# A minibinder against beta-hydroxyacyl-ACP dehydratase

The surface this binder covers on beta-hydroxyacyl-ACP dehydratase from Bacteroidota includes an exposed strand, a largely nonpolar helix beside it, and the neighboring loops. The 90-residue binder lays its own strand along the target's and brings its second and third helices against the rest of the site. All structures and binding outcomes here come from computational prediction, not from measurement.

Target sequence: MLTGDFFNIENLSQDNGSIKADIRLNAGHRIYSGHFPGMPVVPGVCQILIIKEVLCSCESDPALLSEAKVCKFINMMNPSDVSGLTCAITREELPGGGISFSGTLSDTNRTYLKIKGILRKENG

Starting binder sequence: DEEEEEEEFSLDALKKLLKKLRKGEIKDIEEIKEIMKKLLRIALGNFNIEVDFESDEEGEENEDDILEKYLRYLESQIRFIMDQIKKRSQ

Predicted structure:
């Protein structure tokens, strides 16, 4: 769980299958002090987990990210260069009982990530 | 240009991969995508994911600029996993 370490979720709201949250990145995290002088990049897994952790905080049952159809990294996310990062998710129940979702990470200037995937419950 | 992992992502294996990356020895975008998929699978659990590094930037970017973007994402991902391993070990 990366919430509280790499990022924090703020101002979470949901309305009829739409979820929105403000994300505050920890730009001072130790992983950024490597050999990226002036150009740190938020790891791709951290960006995906922002989407997952926001979505899961709105679900009472644990759900596994069982399939991500598309994950597009669009603009490079510099944790010190983000202005008001927003996580926006749209979810929809599938006829078979799974959940289809689309998510984006963006700020006022750029879109950083687009992802589409399916959550399925672990029941055999 | 064979895949060389599938072993546990030990700290030593990741350091070696990072060293190859910084020497410019990884130049095949498909290889980078496969490595990224493996690292994401380890970090997120066992699931399928297709990763695409598409830019919505118009115009032509030369291949070196595109390659550099992929390499910077790969380096960031390697450093994340190395940090998680060190945290678990200490």
């Amino acid at each position: 769980m990366l919430t509280g370490d790499f990022f924090n979720i703020e101002n979470l709201s949901q309305d009829n299958g739409s979820i929105k949250a403000d994300i505050r990145l920890n730009a001072g995290h130790r992983i950024y002090s490597g050999h990226f002088p002036g150009m740190p990049v938020v790891p791709g897994v951290c960006q995906i987990l922002i989407i997952k952790e926001v979505l899961c905080s709105c679900e009472s049952d644990p759900a596994l990210l069982s399939e991500a159809k598309v994950c597009k990294f669009i603009n490079m996310m510099n944790p010190s260069d983000v202005s008001g990062l927003t996580c926006a998710i749209t979810r929809e129940e599938l006829p078979g009982g799974g959940i289809s979702f689309s998510g984006t990470l963006s700020d006022t200037n750029r879109t950083y990530l687009k992802i589409k995937g399916i959550l399925r419950k672990e029941n055999g | 240009d064979e895949e060389e992992e599938e072993e546990e992502f030990s700290l030593d294996a990741l350091k070696k991969l990072l060293k190859k990356l910084r020497k410019g020895e990884i130049k095949d975008i498909e290889e980078i995508k496969e490595i990224m998929k493996k690292l994401l699978r380890i970090a997120l659990g066992n699931f399928n994911i297709e990763v695409d590094f598409e830019s919505d930037e118009e115009g032509e970017e030369n291949e070196d600029d595109i390659l550099e973007k992929y390499l910077r994402y790969l380096e960031s991902q390697i450093r994340f996993i190395m940090d998680q391993i060190k945290k678990r070990s200490q």

Every mutation is in the binder. Each mutant is made from and compared with the current lead, which at first is the starting design.

## S76A

Does S76A leave the binder binding better or worse than the current lead?

Prediction: Neither; binding looks about equal. In the binder's third helix, S76 hydrogen-bonds to the backbone of target V41. Alanine gives up that bond but still touches V41 and adds target P43, while binder K69 gains a bond to the backbone of target I74. The serine hydroxyl appears dispensable.

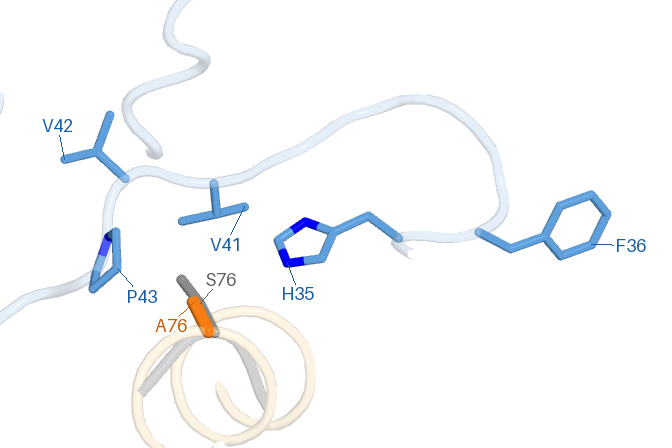
S76A near target V41 and P43, with the old side chain gray, the new one orange and target residues blue. Throughout, dashed lines are the polar contacts of just the one model drawn; the discussion ignores those that don't recur across predictions.

## E50S/R72P/F80S

What is the likely effect of E50S/R72P/F80S?

Prediction: Likely a loss in binding. On the binder's third helix, F80 rests against target L2, F6, P43, V45 and C46, whereas serine reaches only P43. Proline at 72 loses the bond to target M39's backbone and may strain the helix. S50 preserves the strand pairing. Lost nonpolar contact and helix strain are both plausible causes, but this mutant cannot separate them.

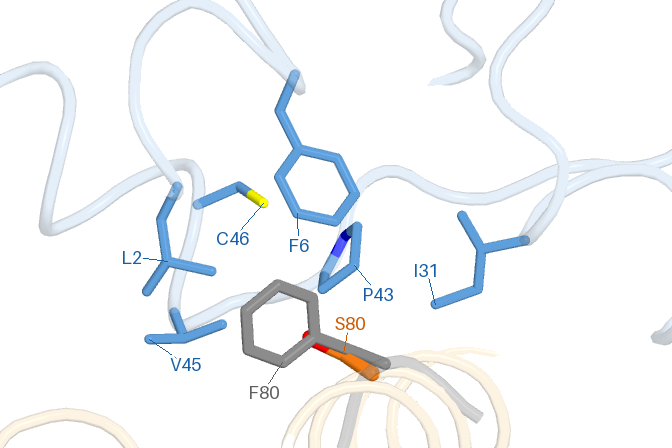
F80S with target L2, F6, P43, V45 and C46.

## L44M/I49F/F80T

How does L44M/I49F/F80T affect binding strength?

Prediction: Binding strength decreases. In the binder's second helix, M44 keeps target V45 but loses I48 and L49. On the binder's strand, F49 trades target A68 and C71 for I48. Threonine at 80, like serine, touches only target P43. A poorer nonpolar fit probably explains the drop, though no single mutation can be blamed.

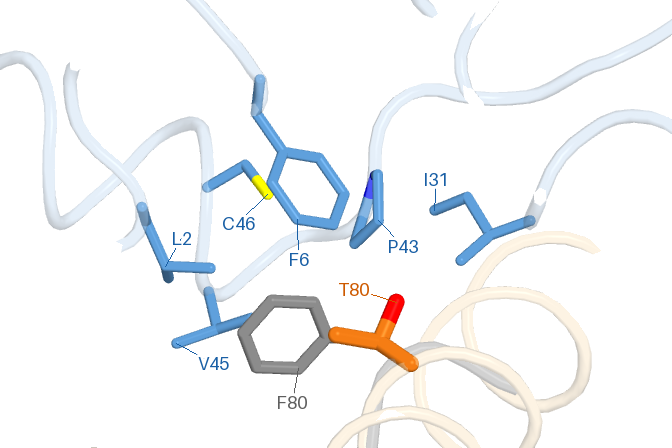
F80T with target L2, F6, P43, V45 and C46.

## R79A

Would the R79A mutant bind more weakly than the current lead, or more strongly?

Prediction: Probably neither. R79, on the binder's third helix, lies against target G34, and alanine touches target H35 instead. The arginine has no salt bridge to lose, which may be why its length and charge are expendable.

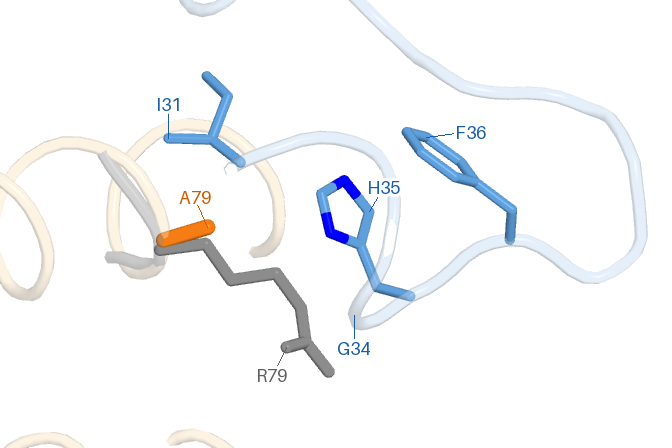
R79A beside target G34 and H35.

## E75K

Should E75K be avoided?

Prediction: Not necessarily; it is neutral. E75, also on the third helix, leans on target F36. Lysine only grazes that ring, and binder R79 loses contact with target G34. Tolerance of a charge reversal suggests that this position has no important electrostatic partner.

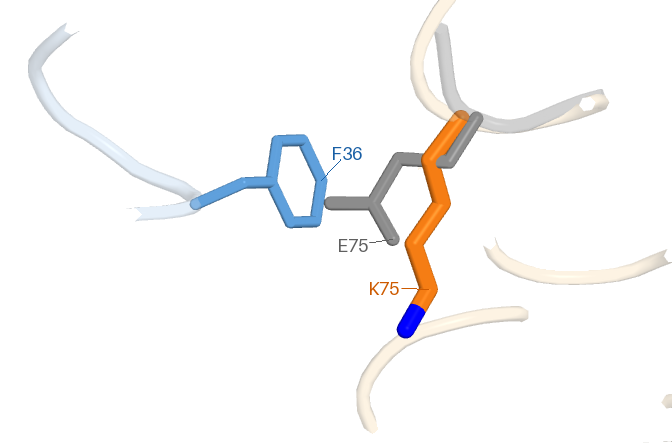
E75K beside target F36.

## E50N

After E50N, does binding to the target go down?

Prediction: No, it stays level. Binder position 50 pairs with target A68 and C71 through backbone hydrogen bonds, and asparagine keeps them. Such bonds need no particular side chain, so removing the negative charge seems to cost little.

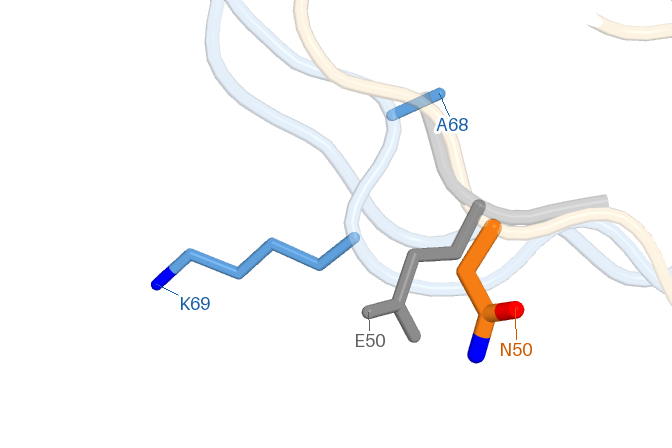
E50N beside target A68 and K69.

## Y73K

Does Y73K leave the binder with a firmer or a looser hold on the target than the current lead has?

Prediction: Neither; binding looks about the same. Y73, on the binder's third helix, contacts target V41, F73 and M76 and bonds to the backbone of target N75. Lysine merely brushes target F73. Binder D52 and Q77 also lose hydrogen bonds, while binder F47 gains contact with target K52. The contacts do not explain why so much loss is tolerated.

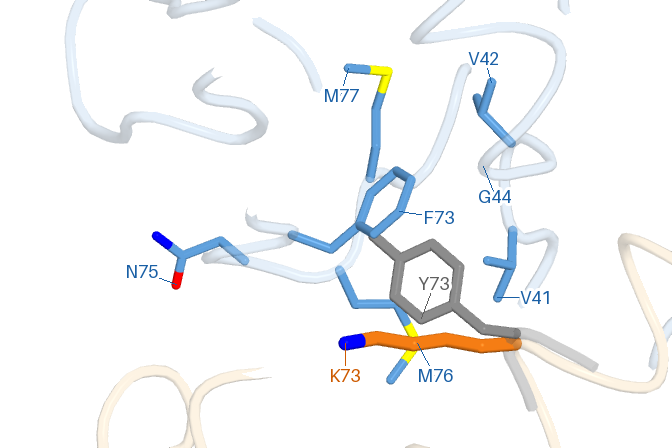
Y73K with target V41, F73, N75 and M76.

## S76W

What is S76W likely to do?

Prediction: Likely a gain in binding. Where serine meets only target V41, tryptophan spreads across target I31, Y32, F36, P40 and V41. Burying a broad ring among these nonpolar and aromatic residues plausibly outweighs the loss of the serine's hydrogen bond and of binder Q77's bond to target G44. Alanine, which brings no gain, is presumably too small to fill the space. S76W is carried forward in the current lead.

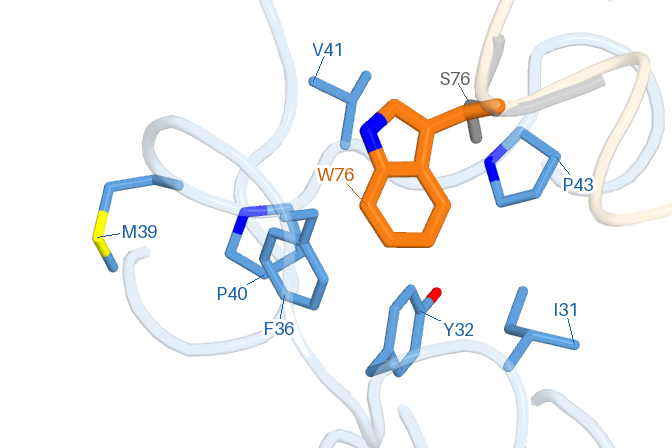
S76W among target I31, Y32, F36, P40 and V41.

## D52E

What impact does D52E have on binding strength?

Prediction: Binding strength is unaffected. This binder strand residue keeps its backbone bonds to target C71 and F73, and the longer glutamate also touches target V70 and K72. The backbone pairing seems to matter more than the extra reach.

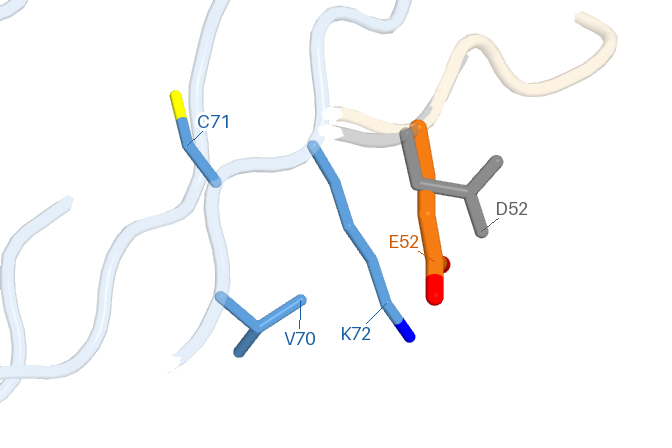
D52E beside target V70, C71 and K72.

## N46E

Would the N46E mutant bind more weakly or more strongly?

Prediction: Probably neither; the two are roughly equal. N46 sits in the binder loop leading into the strand and touches target L65. Glutamate barely reaches that leucine, suggesting that the contact contributes little.

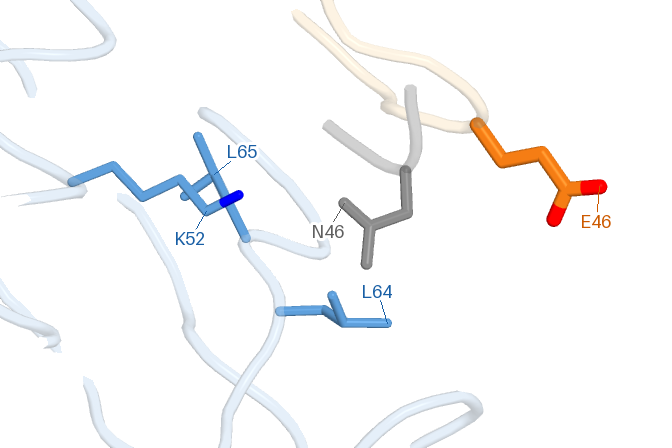
N46E near target K52, L64 and L65.

## N46K

Is N46K a mutation to avoid?

Prediction: Not necessarily; it makes no real difference. Lysine leaves target L65 and only skims target S66 and E122, while binder R72 picks up target V41. With either charge tolerated, position 46 looks peripheral.

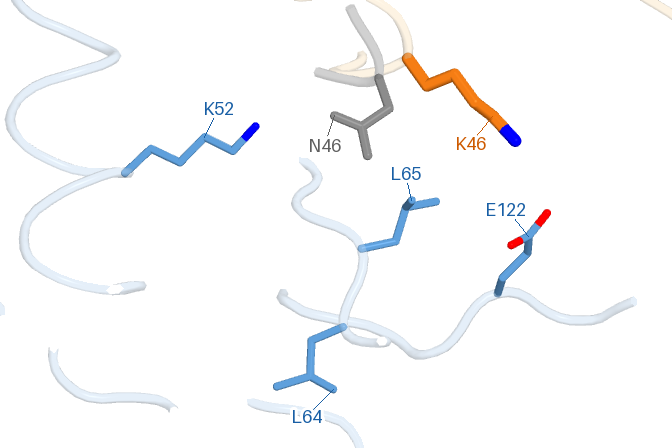
N46K near target L65 and E122.

## E50D

Does binding fall after E50D?

Prediction: No, it holds steady. In this comparison, the glutamate's backbone bonds to target C71 and the aspartate's to target A68. The strands remain paired, and shortening the side chain appears unimportant.

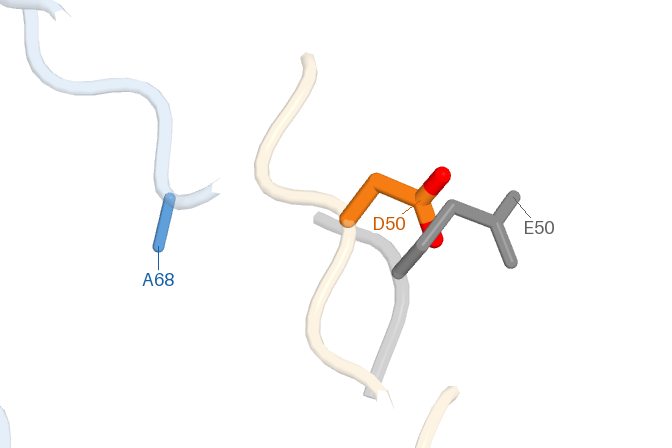
E50D beside target A68, with the old binder laid onto the new pose.

## F47V

Does the F47V mutant bind the target better or worse than the current lead?

Prediction: Better. In the loop just before the binder's strand, F47 contacts target I48, L65 and A68. Valine instead lies along target L65, S66 and E67. Elsewhere, binder R72 gains target V41, and binder Y73 touches target G44 and hydrogen-bonds to target Q47. A compact side chain may let the binder settle more closely. F47V joins S76W in the current lead.

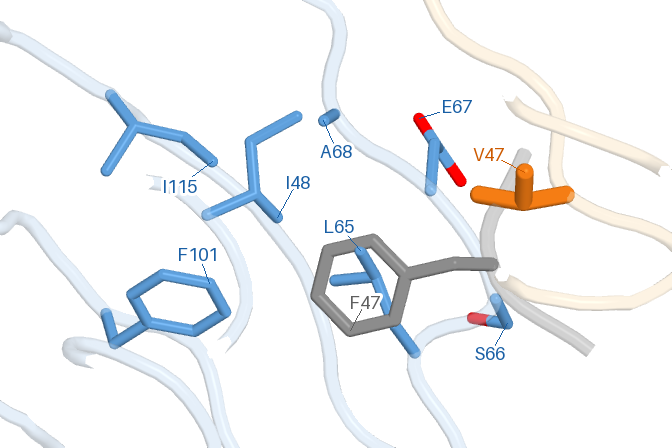
F47V with target I48, L65, S66, E67 and A68.

## F80Y

What is the likely effect of F80Y?

Prediction: Likely no real change. Tyrosine covers the same target residues as phenylalanine: L2, F6, P43, V45 and C46. Binder W76 loses its contact with target P43. The ring appears to do the work, with the added hydroxyl simply tolerated.

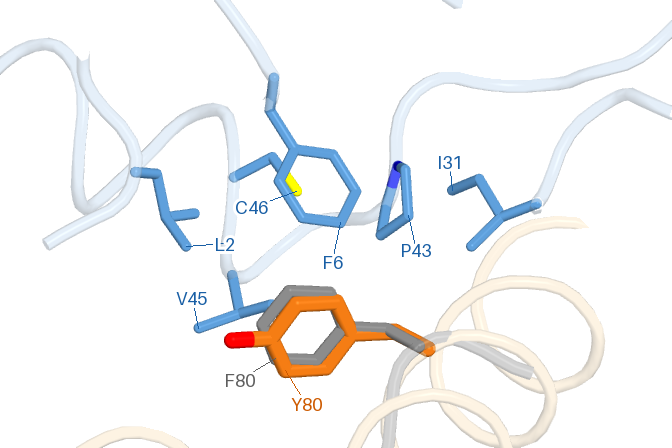
F80Y with target L2, F6, P43, V45 and C46.

## V47Y

How does V47Y change binding strength?

Prediction: Binding strength decreases. Valine's contacts with target L65, S66 and E67 vanish, and tyrosine finds no lasting partner. Binder N48 also loses its backbone bond to target S66, and binder Y73 and W76 lose target G44 and P43, respectively. Since valine outperforms both phenylalanine and tyrosine, a large ring probably fits poorly at the entrance to the strand.

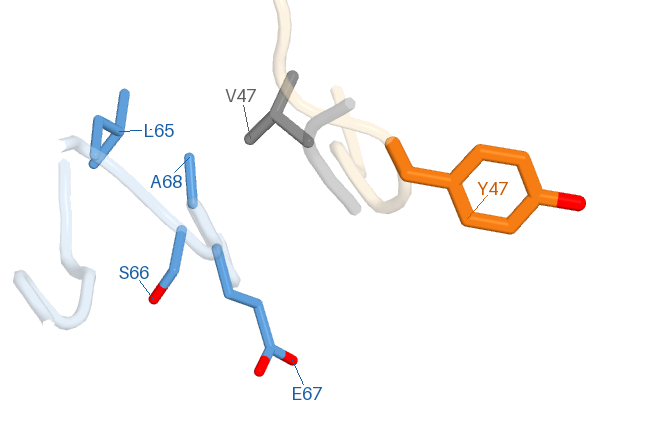
V47Y beside target L65, S66, E67 and A68.

## R72Q

Would the R72Q mutant bind more weakly than the current lead, or more strongly?

Prediction: Most likely neither. Binder R72 bonds to the backbone of target M39 and touches target V41 and M76, while glutamine retains only M76. That bond thus seems optional, so its loss alone is unlikely to explain the result for the earlier mutant containing R72P.

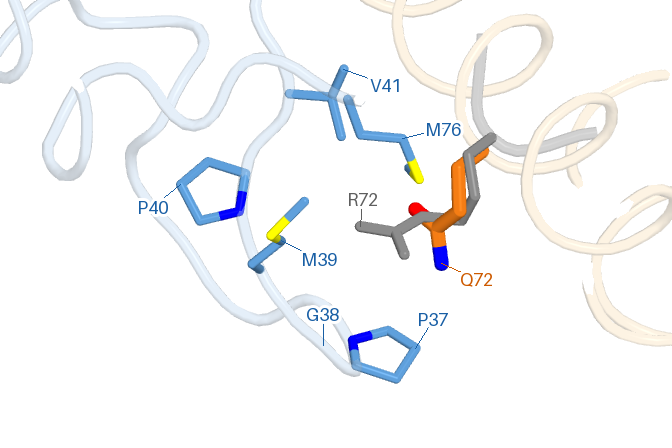
R72Q with target M39, V41 and M76.

## Q84W

Should Q84W be avoided?

Prediction: Not necessarily; binding is about the same. Late in the binder's third helix, Q84 has only glancing contact with target F6 and R30. Tryptophan makes no stable contact, and binder A43 loses target V45. A large ring apparently adds nothing without a surface to settle against.

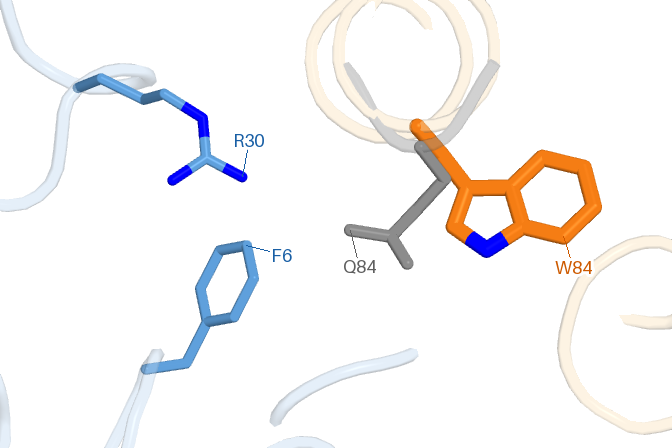
Q84W near target F6 and R30.

## E50R/Y73I/F80Y

After E50R/Y73I/F80Y, does binding go down?

Prediction: No, it goes up. R50 keeps the backbone bonds to target A68 and C71 but no longer touches target K69. I73 gives up the tyrosine's hydrogen bonds and contacts only target F73, which binder M36 and L40 now also reach. Y80 trades target L2 for I31. Binder Q77 regains its bond to target G44, while binder K87 loses a salt bridge to target D5.

The smaller residue at 73 may let a nonpolar cluster close around target F73, something the charged lysine does not achieve. F80Y alone is neutral, but the other mutations are not tested singly, so credit belongs to the combination. All three enter the current lead.

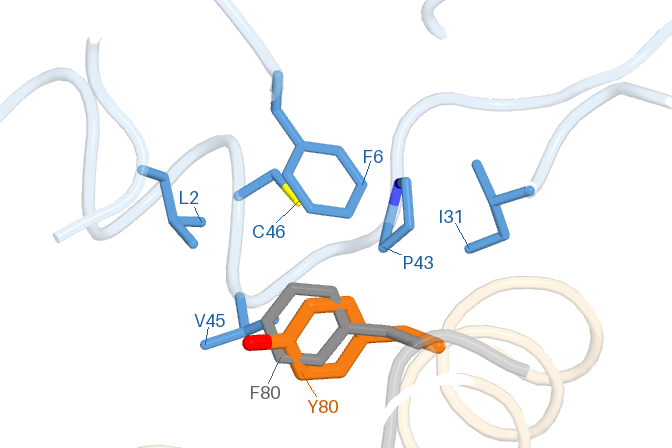
F80Y with target F6, I31, P43, V45 and C46.

## L40Y

Does L40Y leave the binder binding the target better or worse than the current lead?

Prediction: Worse. In the binder's second helix, L40 contacts target V45, I48 and F73. Tyrosine keeps V45 and I48 but loses F73, as does binder M36. Binder R72 loses target M76, and binder V51 replaces I49 against target C71. The bulkier, more polar ring probably disrupts the cluster around target F73, and binder K87's restored salt bridge does not compensate.

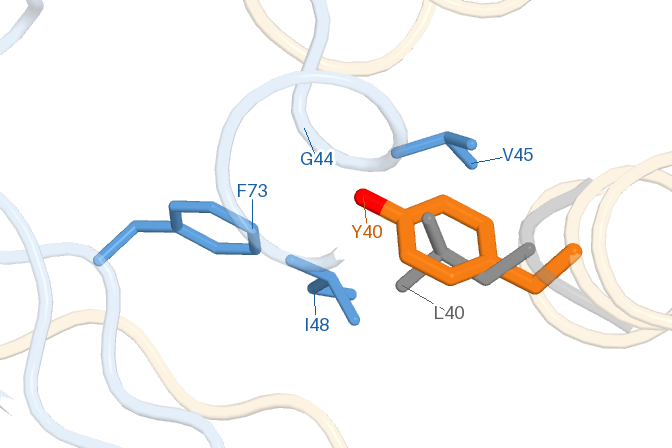
L40Y with target G44, V45, I48 and F73.

## The resulting design

The best design overall is F47V/E50R/Y73I/S76W/F80Y. It is predicted to bind far better than the starting design, and its interface is modelled with confidence.

Final binder sequence: DEEEEEEEFSLDALKKLLKKLRKGEIKDIEEIKEIMKKLLRIALGNVNIRVDFESDEEGEENEDDILEKYLRILEWQIRYIMDQIKKRSQ

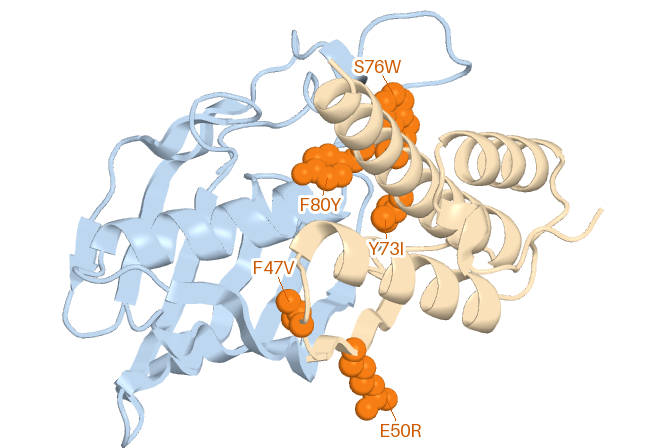
The whole final complex, with the target pale blue, the binder pale orange and side chains that differ from the start as orange spheres.

## What this target wants from a binder

The predictions favor a binder strand, spanning positions 48 to 54, that pairs through its backbone with target S66, A68, C71 and F73. Side chains at binder 50 and 52 appear to have some latitude. Just before the strand, compact valine at 47 is preferred over phenylalanine or tyrosine.

On the third helix, the predictions favor tryptophan at binder 76, against target I31, Y32, F36, P40 and V41. Phenylalanine or tyrosine suits binder 80, over target F6, P43, V45 and C46. Between the helices and the strand, the favored design has aliphatic residues at binder 40, 44, 49 and 73, which together cover target V45, I48, L49, C71 and F73. It also retains binder Q77 against the backbone of target G44 and V45, and salt bridges from binder E54 and D83 to target K72 and R30, though these positions are untested.

The predictions disfavor tyrosine at binder 40 and aromatic rings at 47. Small polar residues at 80, proline at 72, and L44M or I49F also warrant caution, although the evidence comes only from combined mutations. The substitutions tried at binder 46, 75, 79 and 84 bring no predicted gain, so a close nonpolar fit around the paired strands looks more rewarding than changes at the rim.